# Mutating a minibinder against a UspA domain protein

An exposed β-strand edge offers a binder backbone hydrogen bonds, but the side chains around it must suit a surface that is partly oily and partly charged. This UspA domain-containing protein from Eubacteriales posed that problem to a 91-residue minibinder. All structures and effects on binding described here came from computation, not experiment.

Target sequence: MSKNNKAPCVMVCVTPQQSCRRLIEAGARIAKEENLPLAVISVFKEKNGFNANEGGALENLFECAKKVDANMNIYFNDSPALVVAVSAKKNNASTLVTGFPAEGSSGFIARIHEILPELPITMVDNESSEYKIIPVDKQELDKAKNLNTSSVH

Starting binder: MSEKIEYPEKDKKYLNVFVNMDPESFEKLIKRFSKRADPDYLLVLIFPPGTDEETFEKYFEIYKKIKNTHILIARPLDKDDEDNYKVFKVK

Predicted complex (target, then binder):
């Protein structure tokens, strides 16, 4: 069995409840700038069965992915941060693009950053402004060590 | 550490859905996808490691009845294999 030697990609995480167009477009732009393929991931909550809202959300995601010619991975899991982090690792994501989590849900981004501190994360708001999470916990790295170049010059 | 699904058709795009739903929801998903057929996009329904054979056969019978050649099934090569999948399709 081979280990994962996948080429890097840009990964966009969208939720069923968010407008996917802005996020997927931001991801596609970043992927083009980095000359990398685009992967789209979405994590739905676990449920007994689809309802009309989830079916419509899934169909909308399919249409958005088709417009940018992207592959898409859909999961049903109640631990979305873990699923996204594992998928990003397995697919060798060079960056993660996501929207702002719902009010009181900032733990999603923090959890992914905790699991993958070296993964750059770009958050995109409803006005298409981009906010980058500093990769690697620089505060803890700086506390534990001097500069990565080893010495104060 | 990658997982690998050997996709059968070059130049296609894949919509991978990792199955974690009851049989009725599974049937609804397949039927909704079938209404939106797109020759350049294939739906892959991926069963997780540890799915017992009786459960898999129940879902597989639903899949076969719909007979959509743009829908594929993937399952692990081995019950404990989280990295490698075998892909099936109807003729």

The binder's first strand paired with the target's strand at Met72 and Ile74. Its first helix ran from the target's loop residue Phe50 to a helix bearing Glu59, Phe62 and Lys66. Each design was made from the running best and compared with it.

## S34Q

Binder Ser34, in the first helix, had no steady target contact. Once S34Q was introduced, the binder was predicted to bind more tightly, and this became the running best. Gln34 made no steady contact either, leaving the gain unexplained.

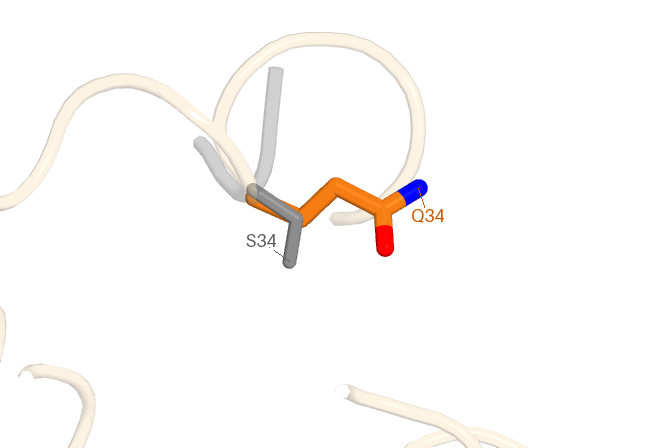
S34Q, with no target residue near enough to draw; close-ups show old side chains in gray, new ones in orange and target residues in blue. Throughout, dashed lines are the polar contacts of just the one model drawn; only those that persist from model to model count as bonds in the text.

## L15I+N16S

In the binder's first strand, Leu15 lay against target Phe62, Lys66 and Met72, while Asn16 hydrogen-bonded to target Asn73. L15I+N16S was predicted to render the binder less potent. Backbone pairing survived, but Ile15 lost Lys66 and the short Ser16 lost Asn73; either loss may have mattered.

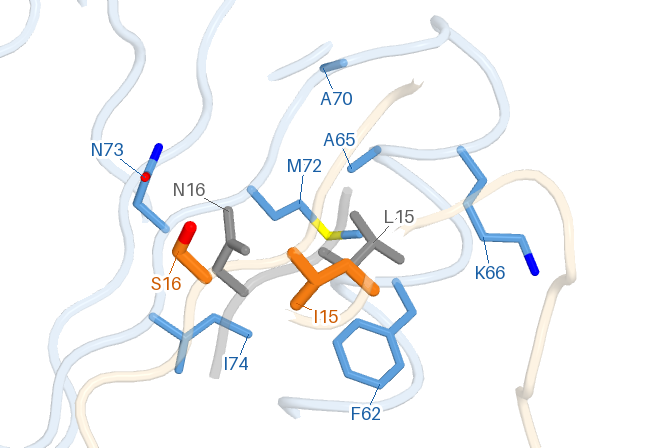
L15I+N16S beside target Phe62, Lys66, Met72 and Asn73.

## N20M+R32Y

The binder's loop residue Asn20 hydrogen-bonded to the target's Phe76 backbone, and its helical Arg32 formed a salt bridge with target Glu59. N20M+R32Y decreased the computed affinity. Met20 only grazed the target, while Tyr32 hydrogen-bonded to Gly55 and Glu59. Losing the loop's polar anchor or the charge pair could have been responsible.

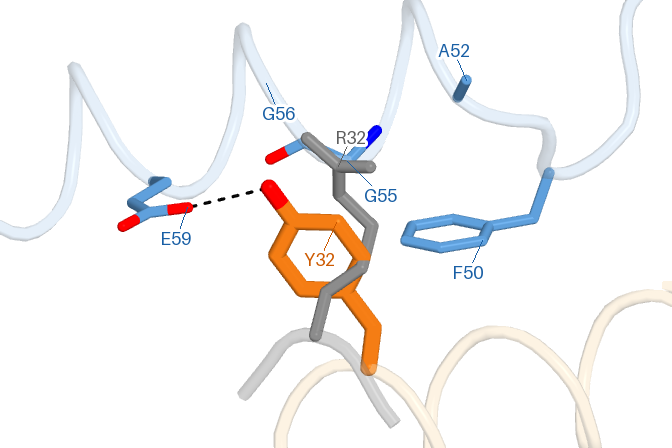
R32Y near target Phe50, Gly55 and Glu59.

## S2D+M21Y

In the binder's loops, Ser2 brushed target Lys90 and Met21 rested on target Phe76. The predicted effect of S2D+M21Y was weaker binding. Asp2 found no steady partner, Tyr21 added none, and binder Glu3 lost its salt bridge to Lys90. Neither mutation could be singled out.

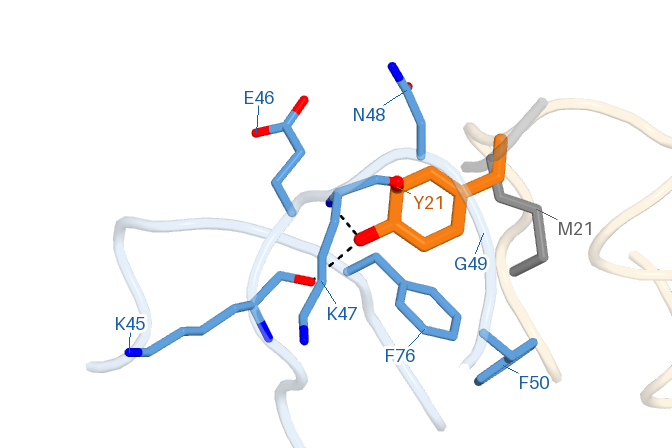
M21Y near target Phe50 and Phe76.

## L15I+R32Q

Binder Leu15 touched target Phe62, Lys66 and Met72, and Arg32 paired with target Glu59. Carrying L15I+R32Q, the binder was predicted to be stronger, and it became the running best. Ile15 retained Phe62 and Met72, while Gln32 lay on target Phe50 and Gly55 and hydrogen-bonded to Glu59. A neutral amide may have suited this partly nonpolar patch. Glu3 again lost its salt bridge, which therefore seemed dispensable, and Ser16 became the likelier liability in L15I+N16S.

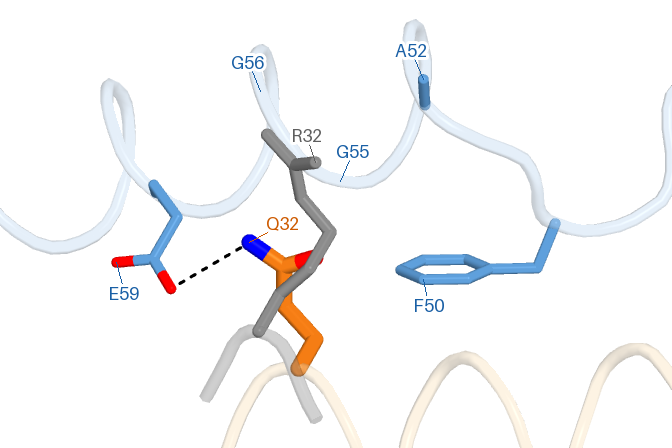
R32Q near target Phe50, Gly55 and Glu59.

## K28E+L29Q

Lys28 and Leu29 of the binder's helix both leaned on target Phe50. With K28E+L29Q in place, modelled binding was far looser. Glu28 lost contact, and Gln29 hydrogen-bonded to the Phe50 backbone instead of packing against the residue. Stripping nonpolar cover from the ring was a plausible cause.

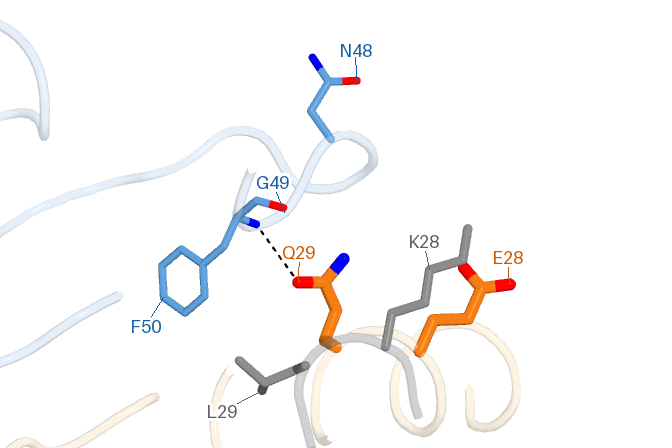
K28E+L29Q near target Gly49 and Phe50, with the old binder laid onto the new pose.

## K13R

Binder Lys13, in the first strand, touched target Asp69. K13R left the predicted potency about the same and was not kept. Arg13 added a salt bridge and a hydrogen bond to the Asp69 backbone, perhaps offset when binder Arg36 lost its bridge to target Glu63.

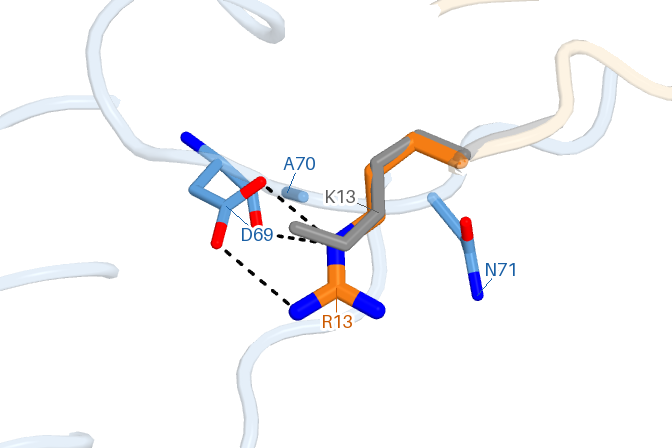
K13R beside target Asp69, Ala70 and Asn71.

## S25K+F33Y

In the binder's helix, Ser25 hydrogen-bonded to the target's Phe50 backbone, and Phe33 sat against target Leu58, Glu59 and Phe62. S25K+F33Y sharply decreased the computed affinity. Lys25 touched only target Gly49, and binder Lys28 also lost Phe50. Tyr33 kept the same partners, though its hydroxyl may have been costly to bury.

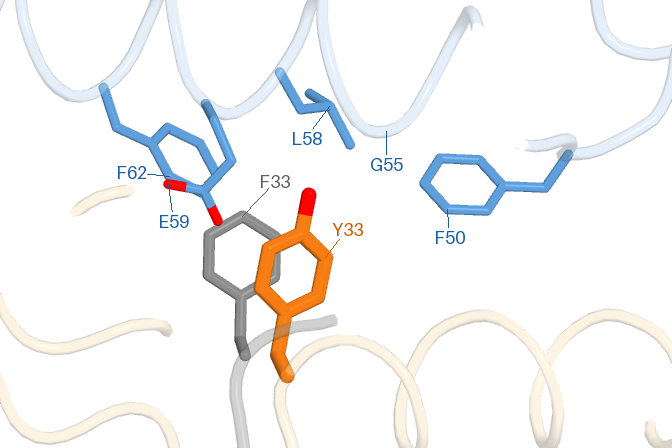
F33Y against target Leu58, Glu59 and Phe62.

## S25L+Y41R

Binder Ser25 bonded to the target's Phe50 backbone; Tyr41, in the second strand, lay on target Lys66 and bonded to the Ala70 backbone. The expected effect of S25L+Y41R was weaker binding. Leu25 touched Phe50, but its side chain could not hydrogen-bond. Arg41 bonded to the target's Ala65 and Ala70 backbones but left Lys66, possibly repelled by its like charge.

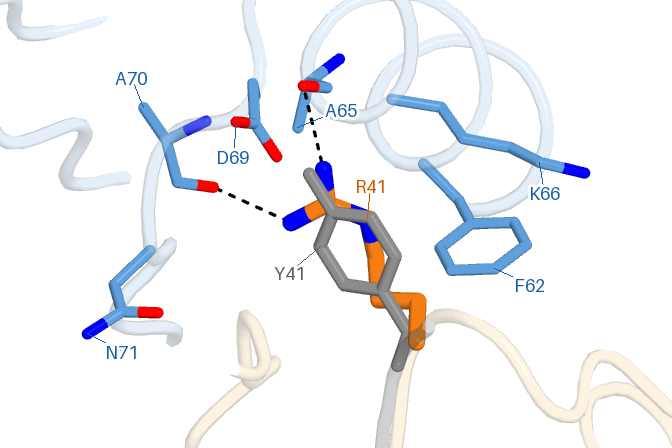
Y41R near target Ala65, Lys66 and Ala70.

## K13Q+Y14H

Binder Lys13 touched target Asp69, and the backbone of Tyr14 bonded to target Asn71 and Met72. Carrying K13Q+Y14H, the binder was predicted to be much weaker. His14 preserved those bonds, while Gln13 bonded to the target's Ala65 and Ala70 backbones and binder Tyr41 lost its bond to Ala70. Removing a positive charge beside Asp69 may have contributed, but the contacts hardly explained so large a drop.

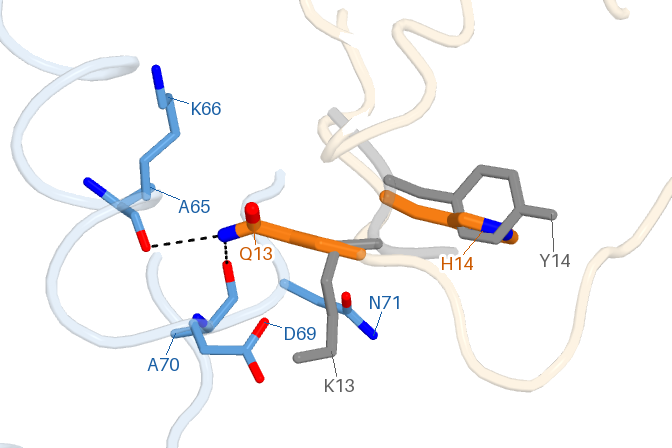
K13Q+Y14H near target Asp69, Ala70 and Asn71.

## S25E

Binder Ser25 nestled against target Gly49 and Phe50, bonding to the latter's backbone. With S25E, the binder was modelled to bind about as before, and the running best stood. Glu25 preserved the hydrogen bond that Lys25 and Leu25 had lacked, suggesting that it mattered more than side-chain size.

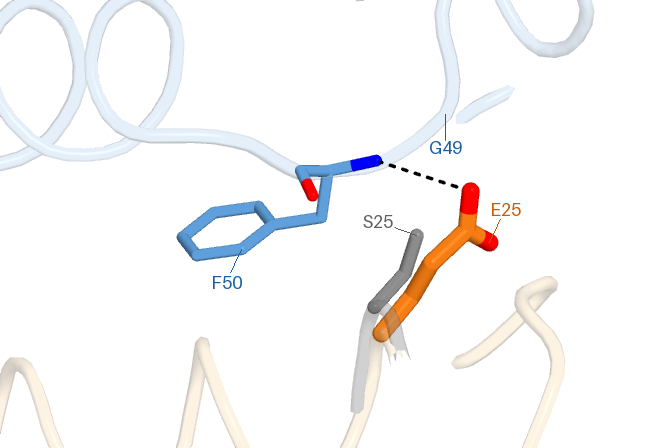
S25E beside target Gly49 and Phe50.

## N16L+L29F

Binder Asn16 hydrogen-bonded to target Asn73, and Leu29 touched target Phe50. N16L+L29F rendered the binder far less potent in the prediction. Leu16 met Asn73 without a hydrogen bond. Phe29 additionally reached target Leu58 and Phe76, but binder Ser25 lost its bond to Phe50. Those lost polar links may have outweighed the added packing.

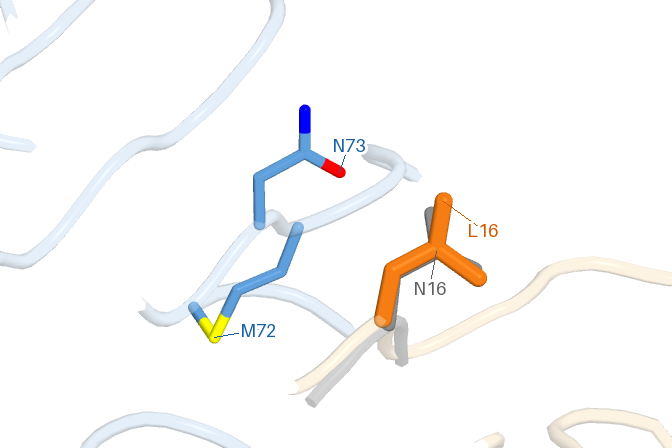
N16L beside target Met72 and Asn73.

## V17P+F18I

In the binder's first strand, Val17 touched target Ile74, while Phe18 lay over target Asn73 and Tyr75 and paired with the Ile74 backbone. V17P+F18I greatly decreased the computed affinity. No reliable binding arrangement emerged, so the new contacts were unknown. Proline lacks a backbone NH and may have distorted the strand, while isoleucine removed a broad aromatic face.

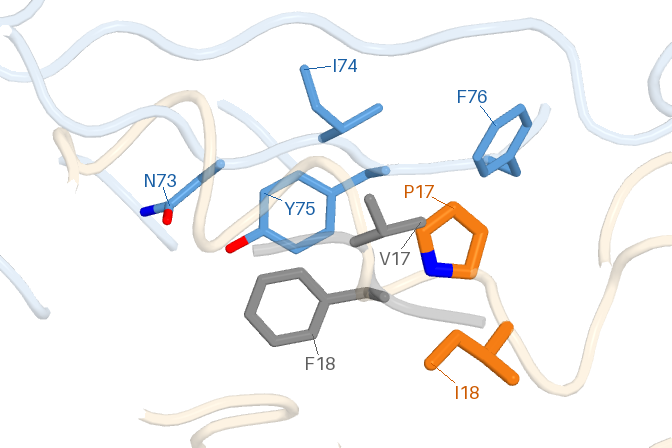
V17P+F18I laid onto the earlier design's pose, beside target Asn73, Ile74, Tyr75 and Phe76.

## L29F+Q32R

Binder Leu29 and Gln32 both touched target Phe50, and Gln32 also bonded to target Glu59. The predicted effect of L29F+Q32R was weaker binding. Arg32 restored the Glu59 salt bridge and Phe29 reached target Leu58 and Phe76, yet binder Ser25 again lost its bond to Phe50. The two larger side chains may have crowded the loop.

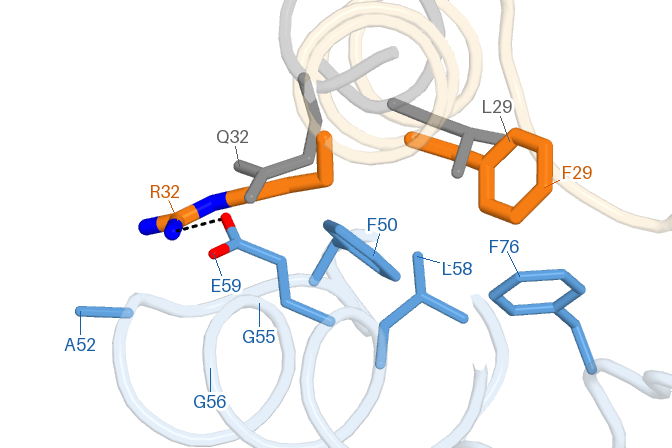
L29F+Q32R among target Phe50, Leu58, Glu59 and Phe76.

## L29F

Binder Leu29 rested on target Phe50. Carrying L29F alone, the binder was predicted to be weaker than the running best. The ring again reached Leu58 and Phe76, but binder Asn16 and Phe18 lost their packing on target Asn73, as though the bulk had disturbed the fit. The steeper fall with N16L+L29F suggested that Leu16 had imposed an additional cost.

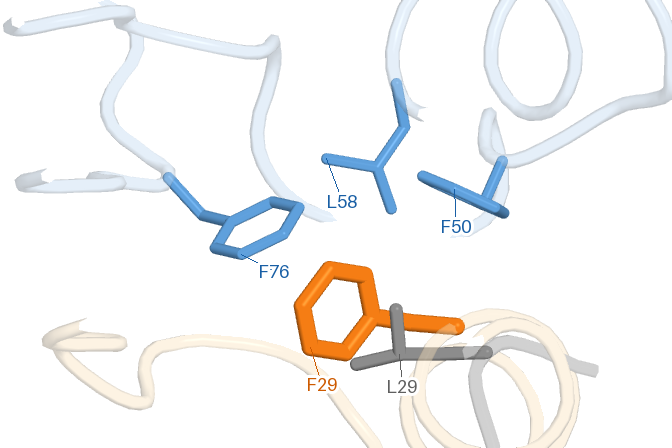
L29F among target Phe50, Leu58 and Phe76.

## N16R+R36Y

Binder Asn16 bonded to target Asn73. Helical Arg36 formed salt bridges with target Glu59 and Glu63 and touched Phe62, but sat near the like-charged Lys66. Once N16R+R36Y was introduced, modelled binding tightened, giving a new running best. The pose shifted: Arg16 kept the Asn73 bond, Tyr36 lay on Glu59 and Phe62, and binder Val17 gained target Phe76. Relief of charge repulsion may have helped, although neither mutation was tested alone.

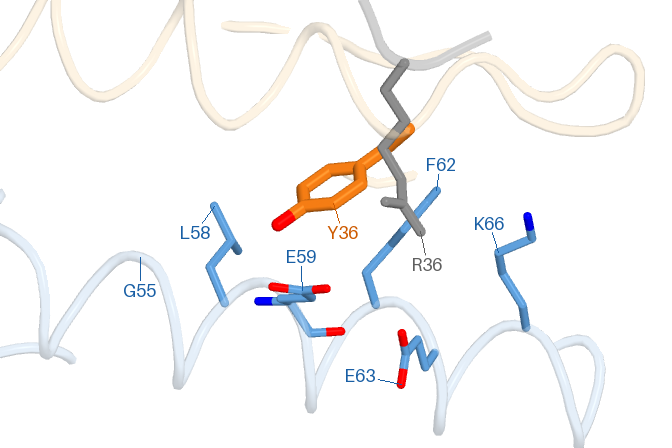
R36Y near target Glu59, Phe62, Glu63 and Lys66.

## K28E+Y36A

Binder Lys28 touched target Phe50 and bonded to Asn51, while Tyr36 covered target Glu59 and Phe62. K28E+Y36A left the predicted potency roughly equal and was not retained. Glu28 still touched Phe50; Ala36 touched Phe62 and bonded through its backbone to target Lys66. The tyrosine ring thus seemed inessential, and L29Q became the likelier cause of the drop with K28E+L29Q.

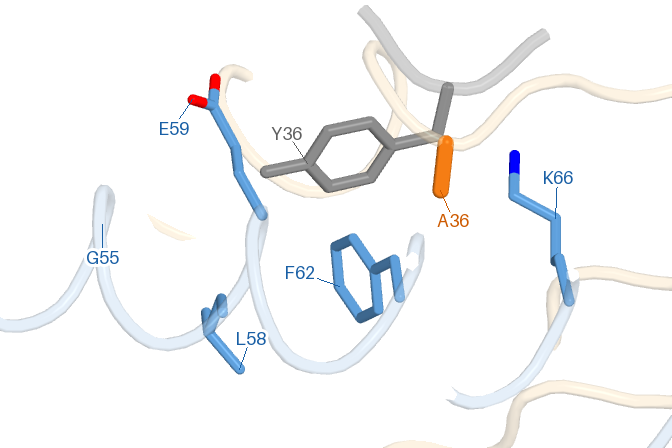
Y36A near target Glu59, Phe62 and Lys66.

## Q32R+V44N

Binder Gln32 touched target Phe50 and bonded to the Gly55 backbone; Val44, in the second strand, had no steady target contact. Q32R+V44N decreased the computed affinity. Arg32 traded those interactions for a salt bridge with target Glu59, and binder Ser25 lost its Phe50 bond. Asn44 made no steady contact, but may have unsettled the binder's own sheet.

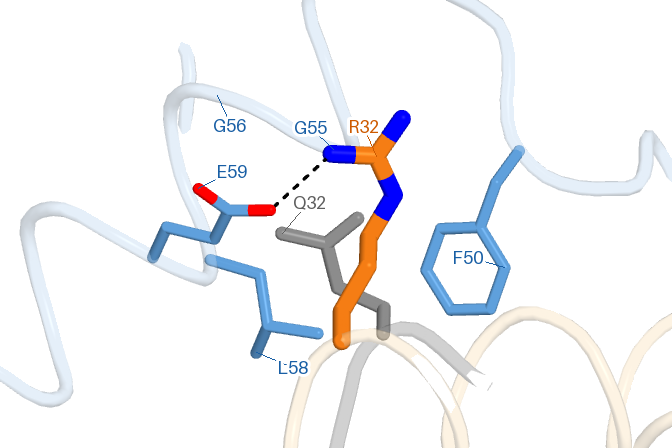
Q32R near target Phe50, Gly55 and Glu59.

## The resulting binder

The best design combined S34Q, L15I+R32Q and N16R+R36Y. It was predicted to bind far better than the start, through a confidently modelled interface.

Final binder: MSEKIEYPEKDKKYIRVFVNMDPESFEKLIKQFQKYADPDYLLVLIFPPGTDEETFEKYFEIYKKIKNTHILIARPLDKDDEDNYKVFKVK

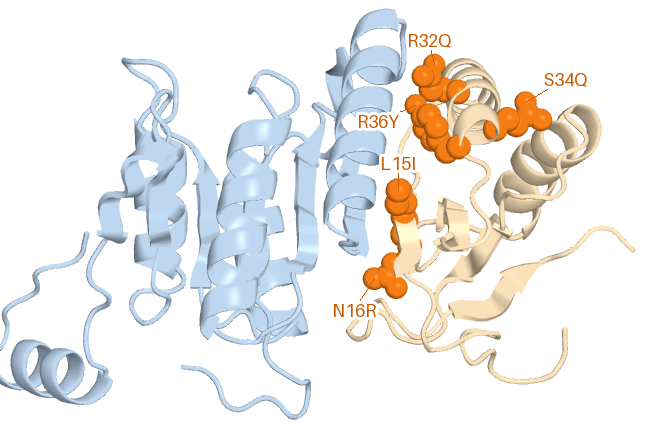
The final complex, with the target in pale blue, the binder in pale orange and the mutated side chains as orange spheres.

## What the target wants from a binder

The predictions favored an intact binder strand at positions 14 to 18, paired with target Met72 and Ile74. Its side chains were aliphatic at 15 and 17, aromatic at 18, and able at 16 to hydrogen-bond to target Asn73, as asparagine and arginine did. The best design also kept a positive charge at 13 beside target Asp69, Asn20 against the Phe76 backbone, and Tyr41 on Lys66.

Along the binder's helix, the predictions favored a hydrogen-bonding serine or glutamate at 25 and leucine at 29 against target Phe50, with phenylalanine retained at 33. Glutamine at 32 and a neutral residue at 36 accompanied gains, though always alongside another mutation; glutamine at 34 helped without an evident contact.

The predictions argued against phenylalanine at 29 and, less directly because they came from paired mutations, against glutamine at 29, serine or leucine at 16, and proline in the pairing strand. Extra contacts and salt bridges were no guarantee of stronger predicted binding.